The target is a ParB N-terminal domain-containing protein from Actinomycetes.

Target sequence: MSQREFFQFLAYRWDVTKAQQIAATLPVHRFDPQPWFGWLNAVALNEEHISTVDLDRPIIAVRLREAEGNAMIIDGWHRIARAQREGVTALPIVVLSEDQEYQVRIFGGDKPGKHGS

Starting nanobody, numbered sequentially along the chain: QVQLVESGGGLVQAGGSLRLSCAASGRTSYGFIVGWFRQAPGKERDIVAAILLRSGRTYYADSVKGRFTISRDNAKNTVYLQMNSLKPEDTAVYYCNAMNFQYDPTNSGDSWGQGTQVTVSS

Here is the predicted structure of the unmutated complex.
Amino acid sequence: MSQREFFQFLAYRWDVTKAQQIAATLPVHRFDPQPWFGWLNAVALNEEHISTVDLDRPIIAVRLREAEGNAMIIDGWHRIARAQREGVTALPIVVLSEDQEYQVRIFGGDKPGKHGS
Amino acid sequence: QVQLVESGGGLVQAGGSLRLSCAASGRTSYGFIVGWFRQAPGKERDIVAAILLRSGRTYYADSVKGRFTISRDNAKNTVYLQMNSLKPEDTAVYYCNAMNFQYDPTNSGDSWGQGTQVTVSS
Repeated sequence: MSQREFFQFLAYRWDVTKAQQIAATLPVHRFDPQPWFGWLNAVALNEEHISTVDLDRPIIAVRLREAEGNAMIIDGWHRIARAQREGVTALPIVVLSEDQEYQVRIFGGDKPGKHGS
Repeated sequence: QVQLVESGGGLVQAGGSLRLSCAASGRTSYGFIVGWFRQAPGKERDIVAAILLRSGRTYYADSVKGRFTISRDNAKNTVYLQMNSLKPEDTAVYYCNAMNFQYDPTNSGDSWGQGTQVTVSS
């Protein structure tokens, strides 16, 4: 029985399980998570997960068309929280393109036909 | 390169109001999400409110719901935080910041400004 993971923020929702499948085919880069620590209180975190997450599992960011290509982190907030606690200065990350983001977006922005006039 | 500048802080009595401004300057890219944060001495920065710039959808911390309103003026590239019914526990330095994640591993905390002090007297 499969369990799909989702991330929802504001009026957007993403299929994280599908994002992970796409991310497995993409290059892994490294980034300093420190600039993101201030945003940790904006997302829902499960305290019990923070100490148990795998820091070698890449964080997933997605680029959004309506954000002029700027990215949103949709998977890995617990890893960022753990990095803050442990002083980790580099984490692996994969970035989905605007087209790939749209594939994994469940709803939000202009995706599609869900808005009334 | 976008520079975010906070203004509008000050001293106000409990029950009063202030409006904070977060003005973008420089390049046209302003970001996807702008958040207002606050930091009291010895505490972490906590998010207060956020707005999606394109849709206008908003988020509020429970402690400010019904009292604070985040908004955007597209013509001025400015985000506002209207703070009503202020309480002494709202006293803090207030910062605005964009969740503007570009793929750039050298990206730093330079996006945080000096902030604007809000002091609410009883």

All structures and outcomes here come from a prediction model rather than measurement, and real binding may differ.

Problem: What happens with lysine in place of the binder's Arg54, alanine in place of Ser108 and valine in place of Asp110? Arg54, in CDR2, rests against the target's Glu66 and hydrogen-bonds to its backbone. In CDR3, Ser108 grazes the target's Pro35 and Asp110 has no steady partner.

Solution: Predicted affinity increases, and this mutant becomes the parent. Lys54 stays against Glu66 without the hydrogen bond, Ala108 makes no lasting contact, and Val110 brushes Pro35. Less polar surface near the proline may help, but no single mutation can be credited.

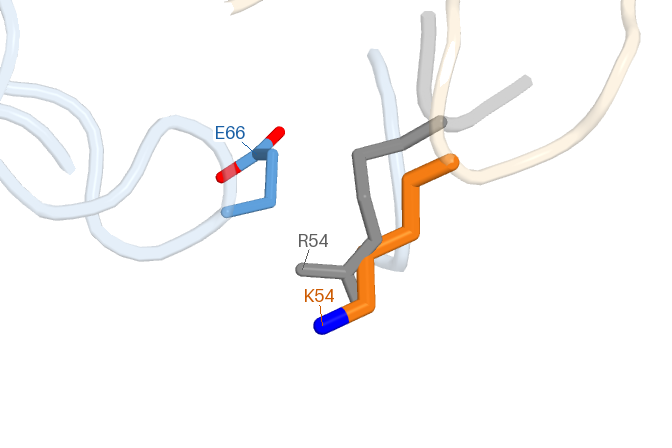
Lysine in place of Arg54 near Glu66, with the old side chain gray, the new one orange and target residues blue. Here and below, any dashes link polar atoms that lie close in one sampled model; only those that persist from model to model count as bonds in the text.

Problem: How does the parent respond to tyrosine in place of Leu52, histidine in place of Lys54, tryptophan in place of Asn97 and arginine in place of Gly109? On the target, Leu52 touches Leu10 and Tyr12, Lys54 meets Glu66, Asn97 hydrogen-bonds to Trp39, and Gly109 skims Pro35.

Solution: The combination is predicted to be strongly deleterious, and the model cannot place the binder reliably. Bulkier side chains may crowd the interface, and tryptophan probably cannot reproduce Asn97's hydrogen bond.

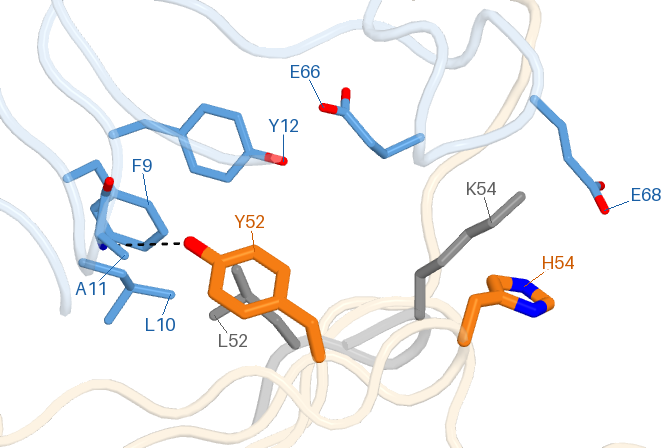
Tyrosine in place of Leu52 and histidine in place of Lys54, with the target's Leu10, Tyr12 and Glu66.

Problem: What about asparagine in place of Ile33, lysine in place of Arg57 and aspartate in place of Asn97? Ile33, in CDR1, lies against the target's Phe9 and Leu10, Arg57 against its Ala11, and Asn97 against its Trp39.

Solution: Predicted affinity decreases sharply, and no dependable binding geometry emerges. Putting a polar amide and a charge beside hydrophobic residues plausibly costs more in lost hydration than the interface repays.

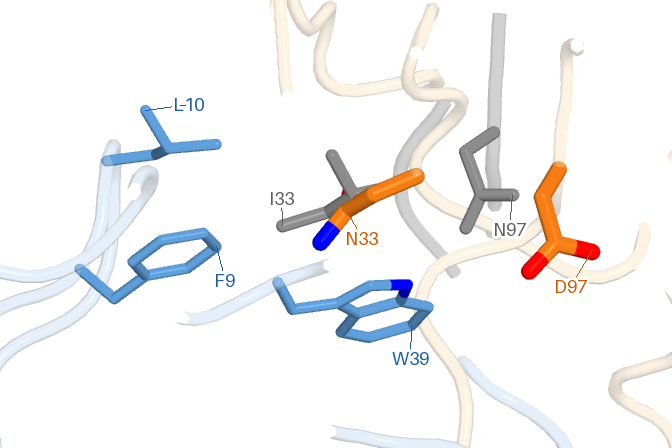
Asparagine in place of Ile33 and aspartate in place of Asn97, with the target's Phe9, Leu10 and Trp39.

Problem: Suppose asparagine in place of Ile33 comes with leucine in place of both Phe32 and Arg57. What follows? Phe32 nestles among the target's Tyr12, Leu64 and Ala67, next to Ile33's hydrophobic contacts, while Arg57 touches Ala11.

Solution: This mutant is predicted to be deleterious, with an uncertain docking position. Asn33 is shared with the previous mutant, which makes it a suspect, though losing the Phe32 ring could also matter.

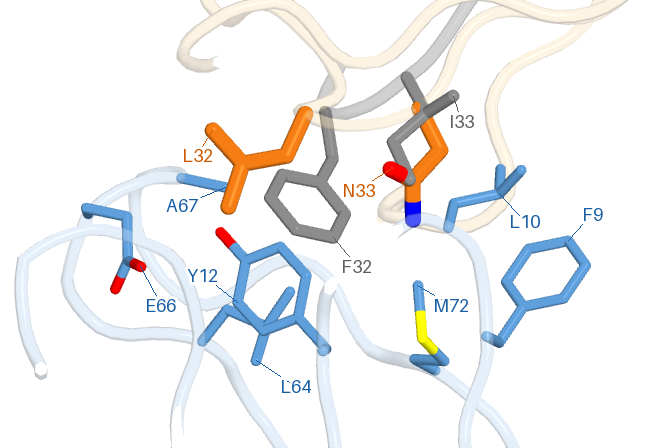
Leucine in place of Phe32 and asparagine in place of Ile33, with the target's Phe9, Leu10, Tyr12 and Leu64.

Problem: What does arginine in place of Tyr103 do? This CDR3 tyrosine hydrogen-bonds to the target's His29 and leans on both His29 and Val95.

Solution: The mutation is predicted to be neutral, so the parent stays. Arg103 gives up those contacts, and its backbone hydrogen-bonds to the target's Arg63. The loop seems able to trade one set of partners for another.

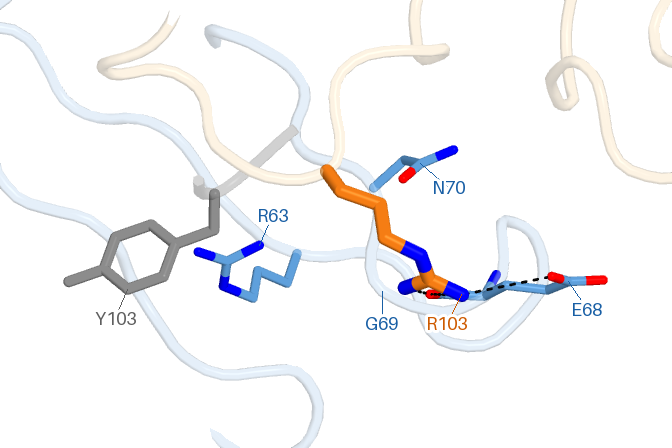
Arginine in place of Tyr103 near the target's Arg63 and Asn70, with the old binder overlaid on the new pose.

Problem: What is the effect of isoleucine in place of Met99? The methionine, in CDR3, reaches the target's Phe9, Trp39 and Met72.

Solution: Predicted affinity hardly moves, and the mutant is set aside. Ile99 sits against the target's Trp36 and Trp39, while the binder's Phe101 loses touch with the target's Phe31. A shorter, branched hydrophobe apparently serves about as well here.

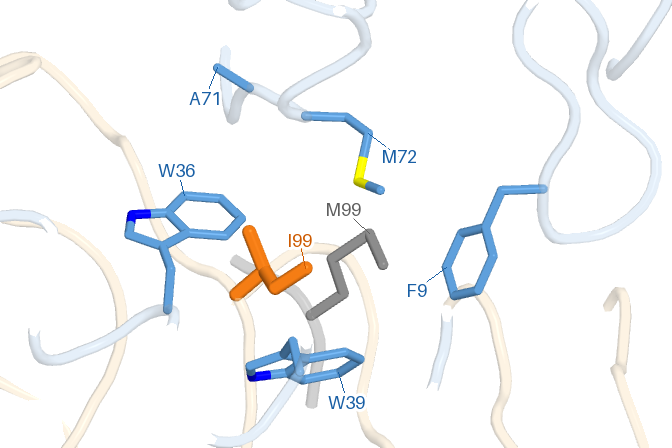
Isoleucine in place of Met99, among the target's Phe9, Trp36, Trp39 and Met72.

Problem: What comes of isoleucine in place of Pro105, a CDR3 residue that only grazes the target's Arg30?

Solution: The change is predicted to be neutral and is not kept. Ile105 settles against the target's His29, Phe31, Ile93 and Val95. This largely hydrophobic patch suits isoleucine, but losing proline's rigidity may offset the benefit.

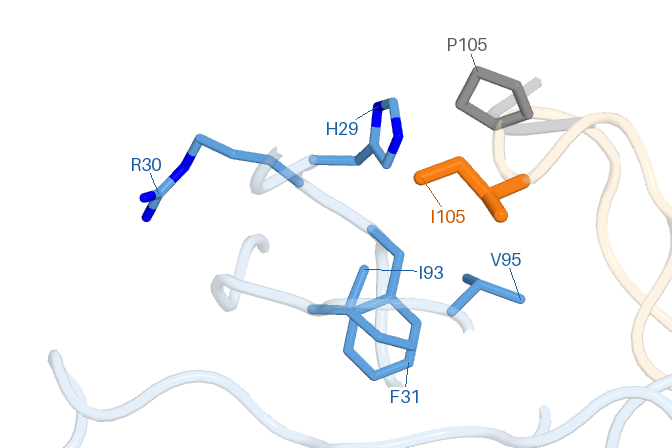
Isoleucine in place of Pro105, with the target's His29, Phe31, Ile93 and Val95.

Problem: What if isoleucine in place of both Met99 and Pro105 is combined with alanine in place of Arg57 and serine in place of Gly109? On the target, Met99 touches Phe9, Trp39 and Met72, and Arg57 touches Ala11. Pro105 skims Arg30, and Gly109 skims Pro35.

Solution: Together they are predicted to be beneficial, giving a new parent. Ile99 meets Trp36 and Trp39, and Ile105 meets Phe31 and Ile93. Ala57 and Ser109 make only glancing contacts, while the binder's Val110 closes against Pro35. Each isoleucine is neutral alone, so the gain may come from their pairing, the other mutations, or both.

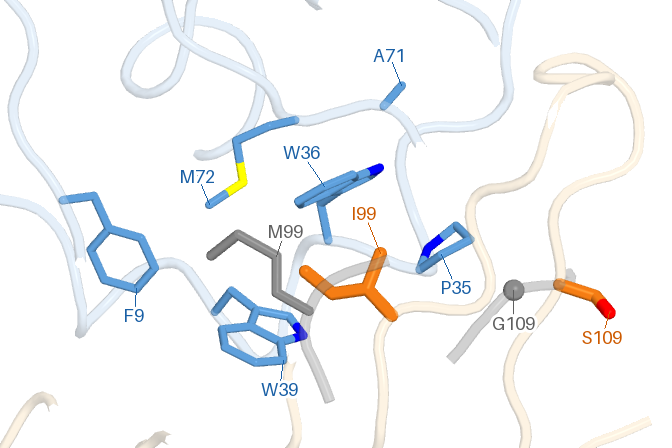
Isoleucine in place of Met99 and serine in place of Gly109, with the target's Pro35, Trp36 and Trp39.

Problem: How does a mutant fare with isoleucine in place of Tyr30, arginine in place of Gly31, alanine in place of Gly35 and leucine in place of Ile99? Tyr30 has no stable partner, Gly31 and Gly35 brush the target's Asn70 and Trp39 respectively, and Ile99 contacts both Trp36 and Trp39.

Solution: Predicted affinity is essentially unchanged, and the parent stands. Ile30 grazes the target's Glu68 and Arg31 finds no partner. Ala35 now rests on Trp39, while Leu99 keeps Trp39 but loses Trp36, so small gains and losses may cancel.

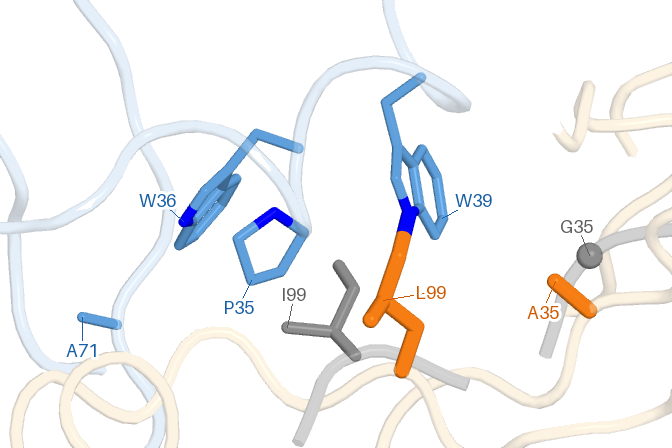
Leucine in place of Ile99 and alanine in place of Gly35, with the target's Trp36 and Trp39.

Problem: Does asparagine in place of Gln102 make a difference? This CDR3 glutamine lightly touches the target's Arg63 and Asn70.

Solution: It is predicted to be neutral and is left behind. Asn102 makes the same faint contacts, and the binder's Phe101 gains the target's Met72. With such loose engagement, the amide's reach probably matters little.

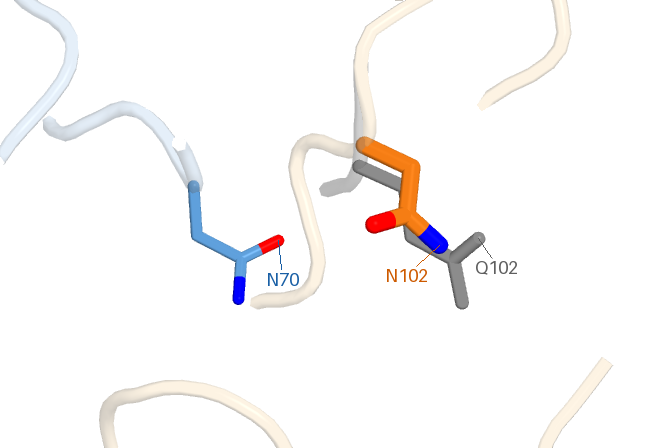
Asparagine in place of Gln102, beside the target's Asn70.

Problem: What results from glutamate in place of Ile33, glutamine in place of Leu52 and glycine in place of Asp104? Ile33 lies against the target's Leu10 and Trp39, Leu52 lies against its Leu10 and Tyr12, and Asp104 has no steady contact.

Solution: Predicted affinity decreases steeply, and the model finds no convincing complex. Both hydrophobic partners of Leu10 have turned polar, a likely cause, although glycine may also loosen CDR3.

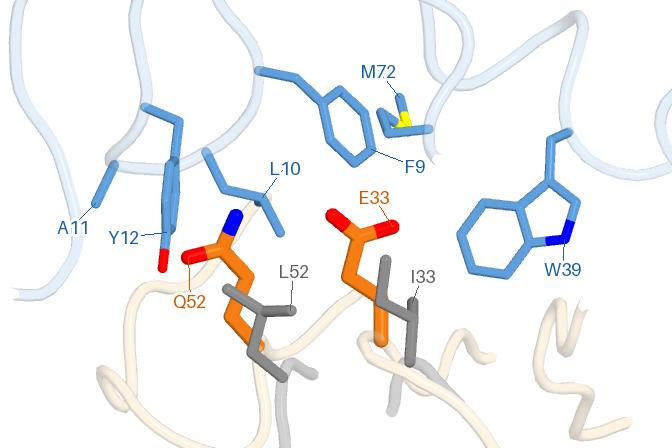
Glutamate in place of Ile33 and glutamine in place of Leu52, with the target's Leu10, Tyr12 and Trp39.

Problem: What happens with tyrosine in place of Phe101? In the parent, this CDR3 ring rests on the target's Ala71.

Solution: Predicted affinity increases greatly, and the mutant takes over as parent. Tyr101 lies against the target's Asn70 and hydrogen-bonds to the Ala71 backbone, presumably through its added hydroxyl. Other contacts adjust. The binder's Phe32 gains Ala71 and Met72, and its Arg45 backbone bonds to the target's Asn41, while Leu52 leaves the target's Tyr12 and Tyr59 leaves its Ala42. The tyrosine may anchor a better overall fit.

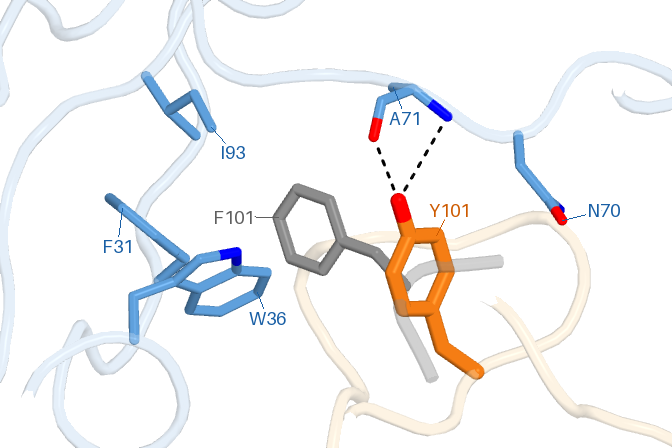
Tyrosine in place of Phe101, with the target's Trp36, Asn70 and Ala71.

Problem: How about serine in place of Lys54, arginine in place of Tyr59, leucine in place of Ile99 and alanine in place of Ser109? Lys54 now touches the target's Ala67 and forms a salt bridge with its Glu68. Tyr59 covers the target's Phe9 and Leu10, Ile99 meets Trp36 and Trp39, and Ser109 brushes Pro35.

Solution: The set is predicted to be highly deleterious. Ser54 and Ala109 hold no contacts, Arg59 keeps Phe9 but trades Leu10 for a hydrogen bond to the target's Ala42 backbone, and Leu99 retains both tryptophans. The binder's Ala50 and Asn97 also lose their packing with Trp39. The missing salt bridge and aromatic ring are plausible causes, though neither is tested alone.

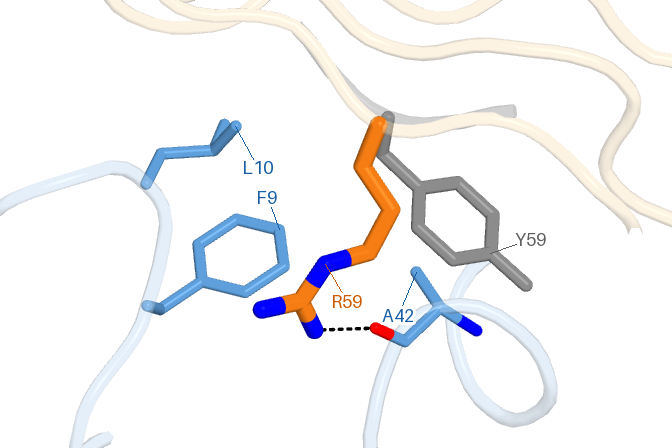
Arginine in place of Tyr59 near the target's Phe9, Leu10 and Ala42, with the old binder overlaid on the new pose.

Problem: What does leucine in place of Tyr101 do, given that the tyrosine touches the target's Asn70 and bonds to its Ala71 backbone?

Solution: A large decrease in predicted affinity follows. Leu101 merely grazes Asn70, the binder's Phe32 loses Asn70 and Ala71, and the bond from its Arg45 to the target's Asn41 disappears. Since phenylalanine also falls well short of tyrosine, this position seems to need hydrogen bonding as well as hydrophobic bulk.

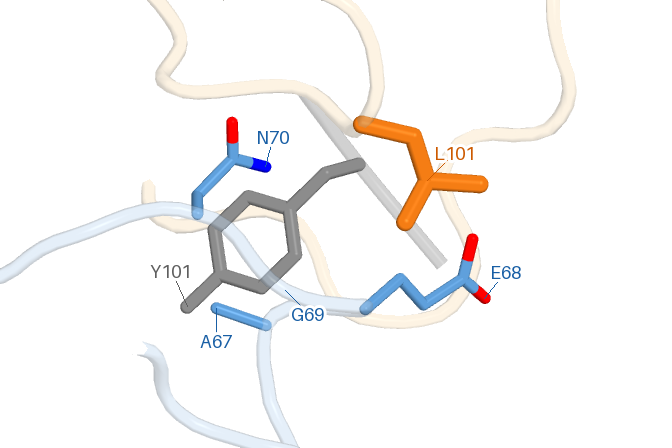
Leucine in place of Tyr101 near the target's Asn70, with the old binder overlaid on the new pose.

Problem: What follows from asparagine in place of Leu52, aspartate in place of Ser55, leucine in place of Thr106 and arginine in place of Ala108? In that order, the old residues touch the target's Leu10, Glu66, Phe31 and Pro35.

Solution: This mutant is predicted to be strongly deleterious. The binder shifts, taking its Phe32 from the target's Asn70, Ala71 and Met72 over to Tyr12 and Leu64. Leu106 finds His29 and Val95, but Asn52 and Asp55 make only slight contacts, and Arg108 has no steady partner. Repulsion between Asp55 and Glu66 may contribute, as may weaker hydrophobic contact at Leu10 and Pro35.

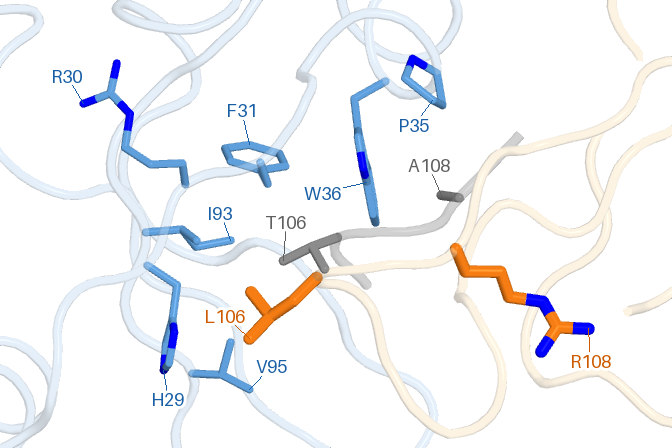
Leucine in place of Thr106 and arginine in place of Ala108, with the target's His29, Phe31, Pro35 and Val95.

Problem: What is the effect of phenylalanine in place of Ser29, a CDR1 residue with no steady target contact?

Solution: Predicted affinity decreases markedly. Phe29 does not engage the target either, yet the binder's Phe32, Arg45 and Lys54 lose contacts with the target's Ala71, Asn41 and Ala67, respectively. Direct contacts at position 29 cannot explain this, but the ring may alter the shape of CDR1.

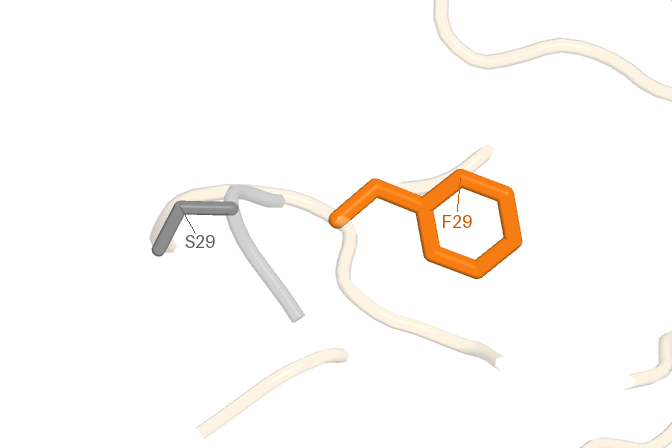
Phenylalanine in place of Ser29, with the old binder overlaid on the new pose and no target residue close enough to draw.

Problem: What comes of serine in place of Val110, which sits against the target's Pro35?

Solution: The swap is predicted to be neutral, and valine stays. Ser110 keeps the contact and adds a hydrogen bond to the Pro35 backbone, perhaps making up for its smaller hydrophobic surface.

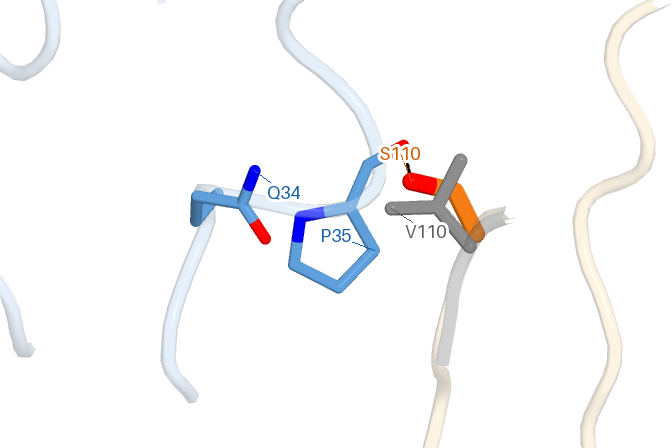
Serine in place of Val110, with the target's Gln34 and Pro35.

Problem: What happens with isoleucine in place of Gly31, a CDR1 residue that skims the target's Asn70?

Solution: The mutation is predicted to be beneficial and is carried forward. Ile31 itself has no steady target contact. Elsewhere, the binder's Asp104 forms a salt bridge with the target's Arg63, and Tyr101 settles against Ala71 as Phe32 leaves it. The backbones of Gln102 and Tyr103 lose their bonds to the target's Asn70 and Arg63. The benefit appears indirect, perhaps because isoleucine restricts the loop's flexibility.

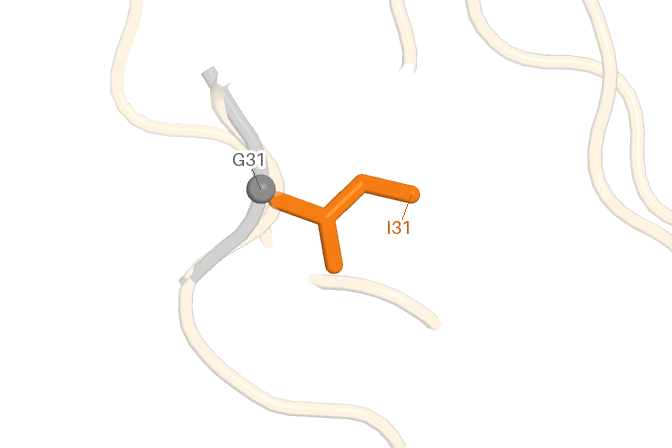
Isoleucine in place of Gly31, with no target residue close enough to draw.

This mutant is the best design overall, with a confidently modelled interface and a predicted affinity far above that of the start. It carries Ile31, Lys54, Ala57, Ile99, Tyr101, Ile105, Ala108, Ser109 and Val110.

Final sequence: QVQLVESGGGLVQAGGSLRLSCAASGRTSYIFIVGWFRQAPGKERDIVAAILLKSGATYYADSVKGRFTISRDNAKNTVYLQMNSLKPEDTAVYYCNAINYQYDITNASVSWGQGTQVTVSS

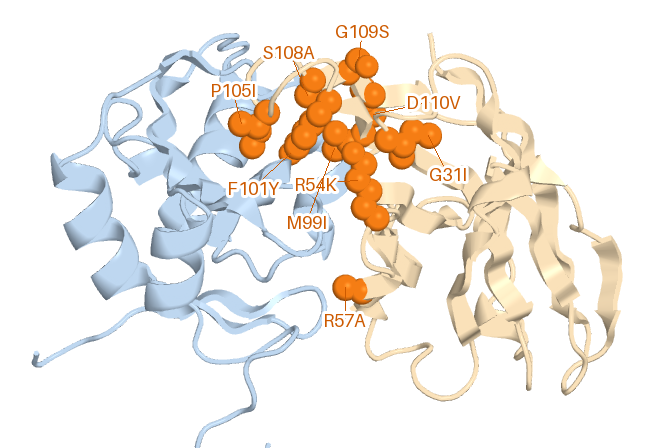
The final complex, with the target pale blue, the binder pale orange and side chains that differ from the start as orange spheres.

For this target, the predictions favor a hydrophobic center with well-placed polar contacts around it. The clearest preference is tyrosine at binder position 101, bonded to the target's Ala71 backbone. The binder's Phe32, Ile33 and Ile99 cover the target's Trp36, and its Phe37, Ile47 and hydrogen-bonding Asn97 help enclose Trp39. Hydrophobic side chains at binder positions 33, 52 and 59 meet the target's Leu10, while Ile105 fits against its Phe31 and Ile93.

Around this center, the best model pairs the binder's Lys54 with the target's Glu68 and Asp104 with Arg63, and framework residues 45 to 47 hydrogen-bond to the target's Asn41. Small residues at binder positions 108 and 110 suit the target's Pro35. Isoleucine at position 31 is favored over glycine despite making no steady contact, and positions 102 and 103 tolerate the changes tried.

The predictions argue against phenylalanine or leucine at binder position 101 and phenylalanine at 29. On the weaker evidence of combined mutations, they also discourage polar side chains at 33 and 52, bulk or charge at 97, and giving up Lys54 and Tyr59.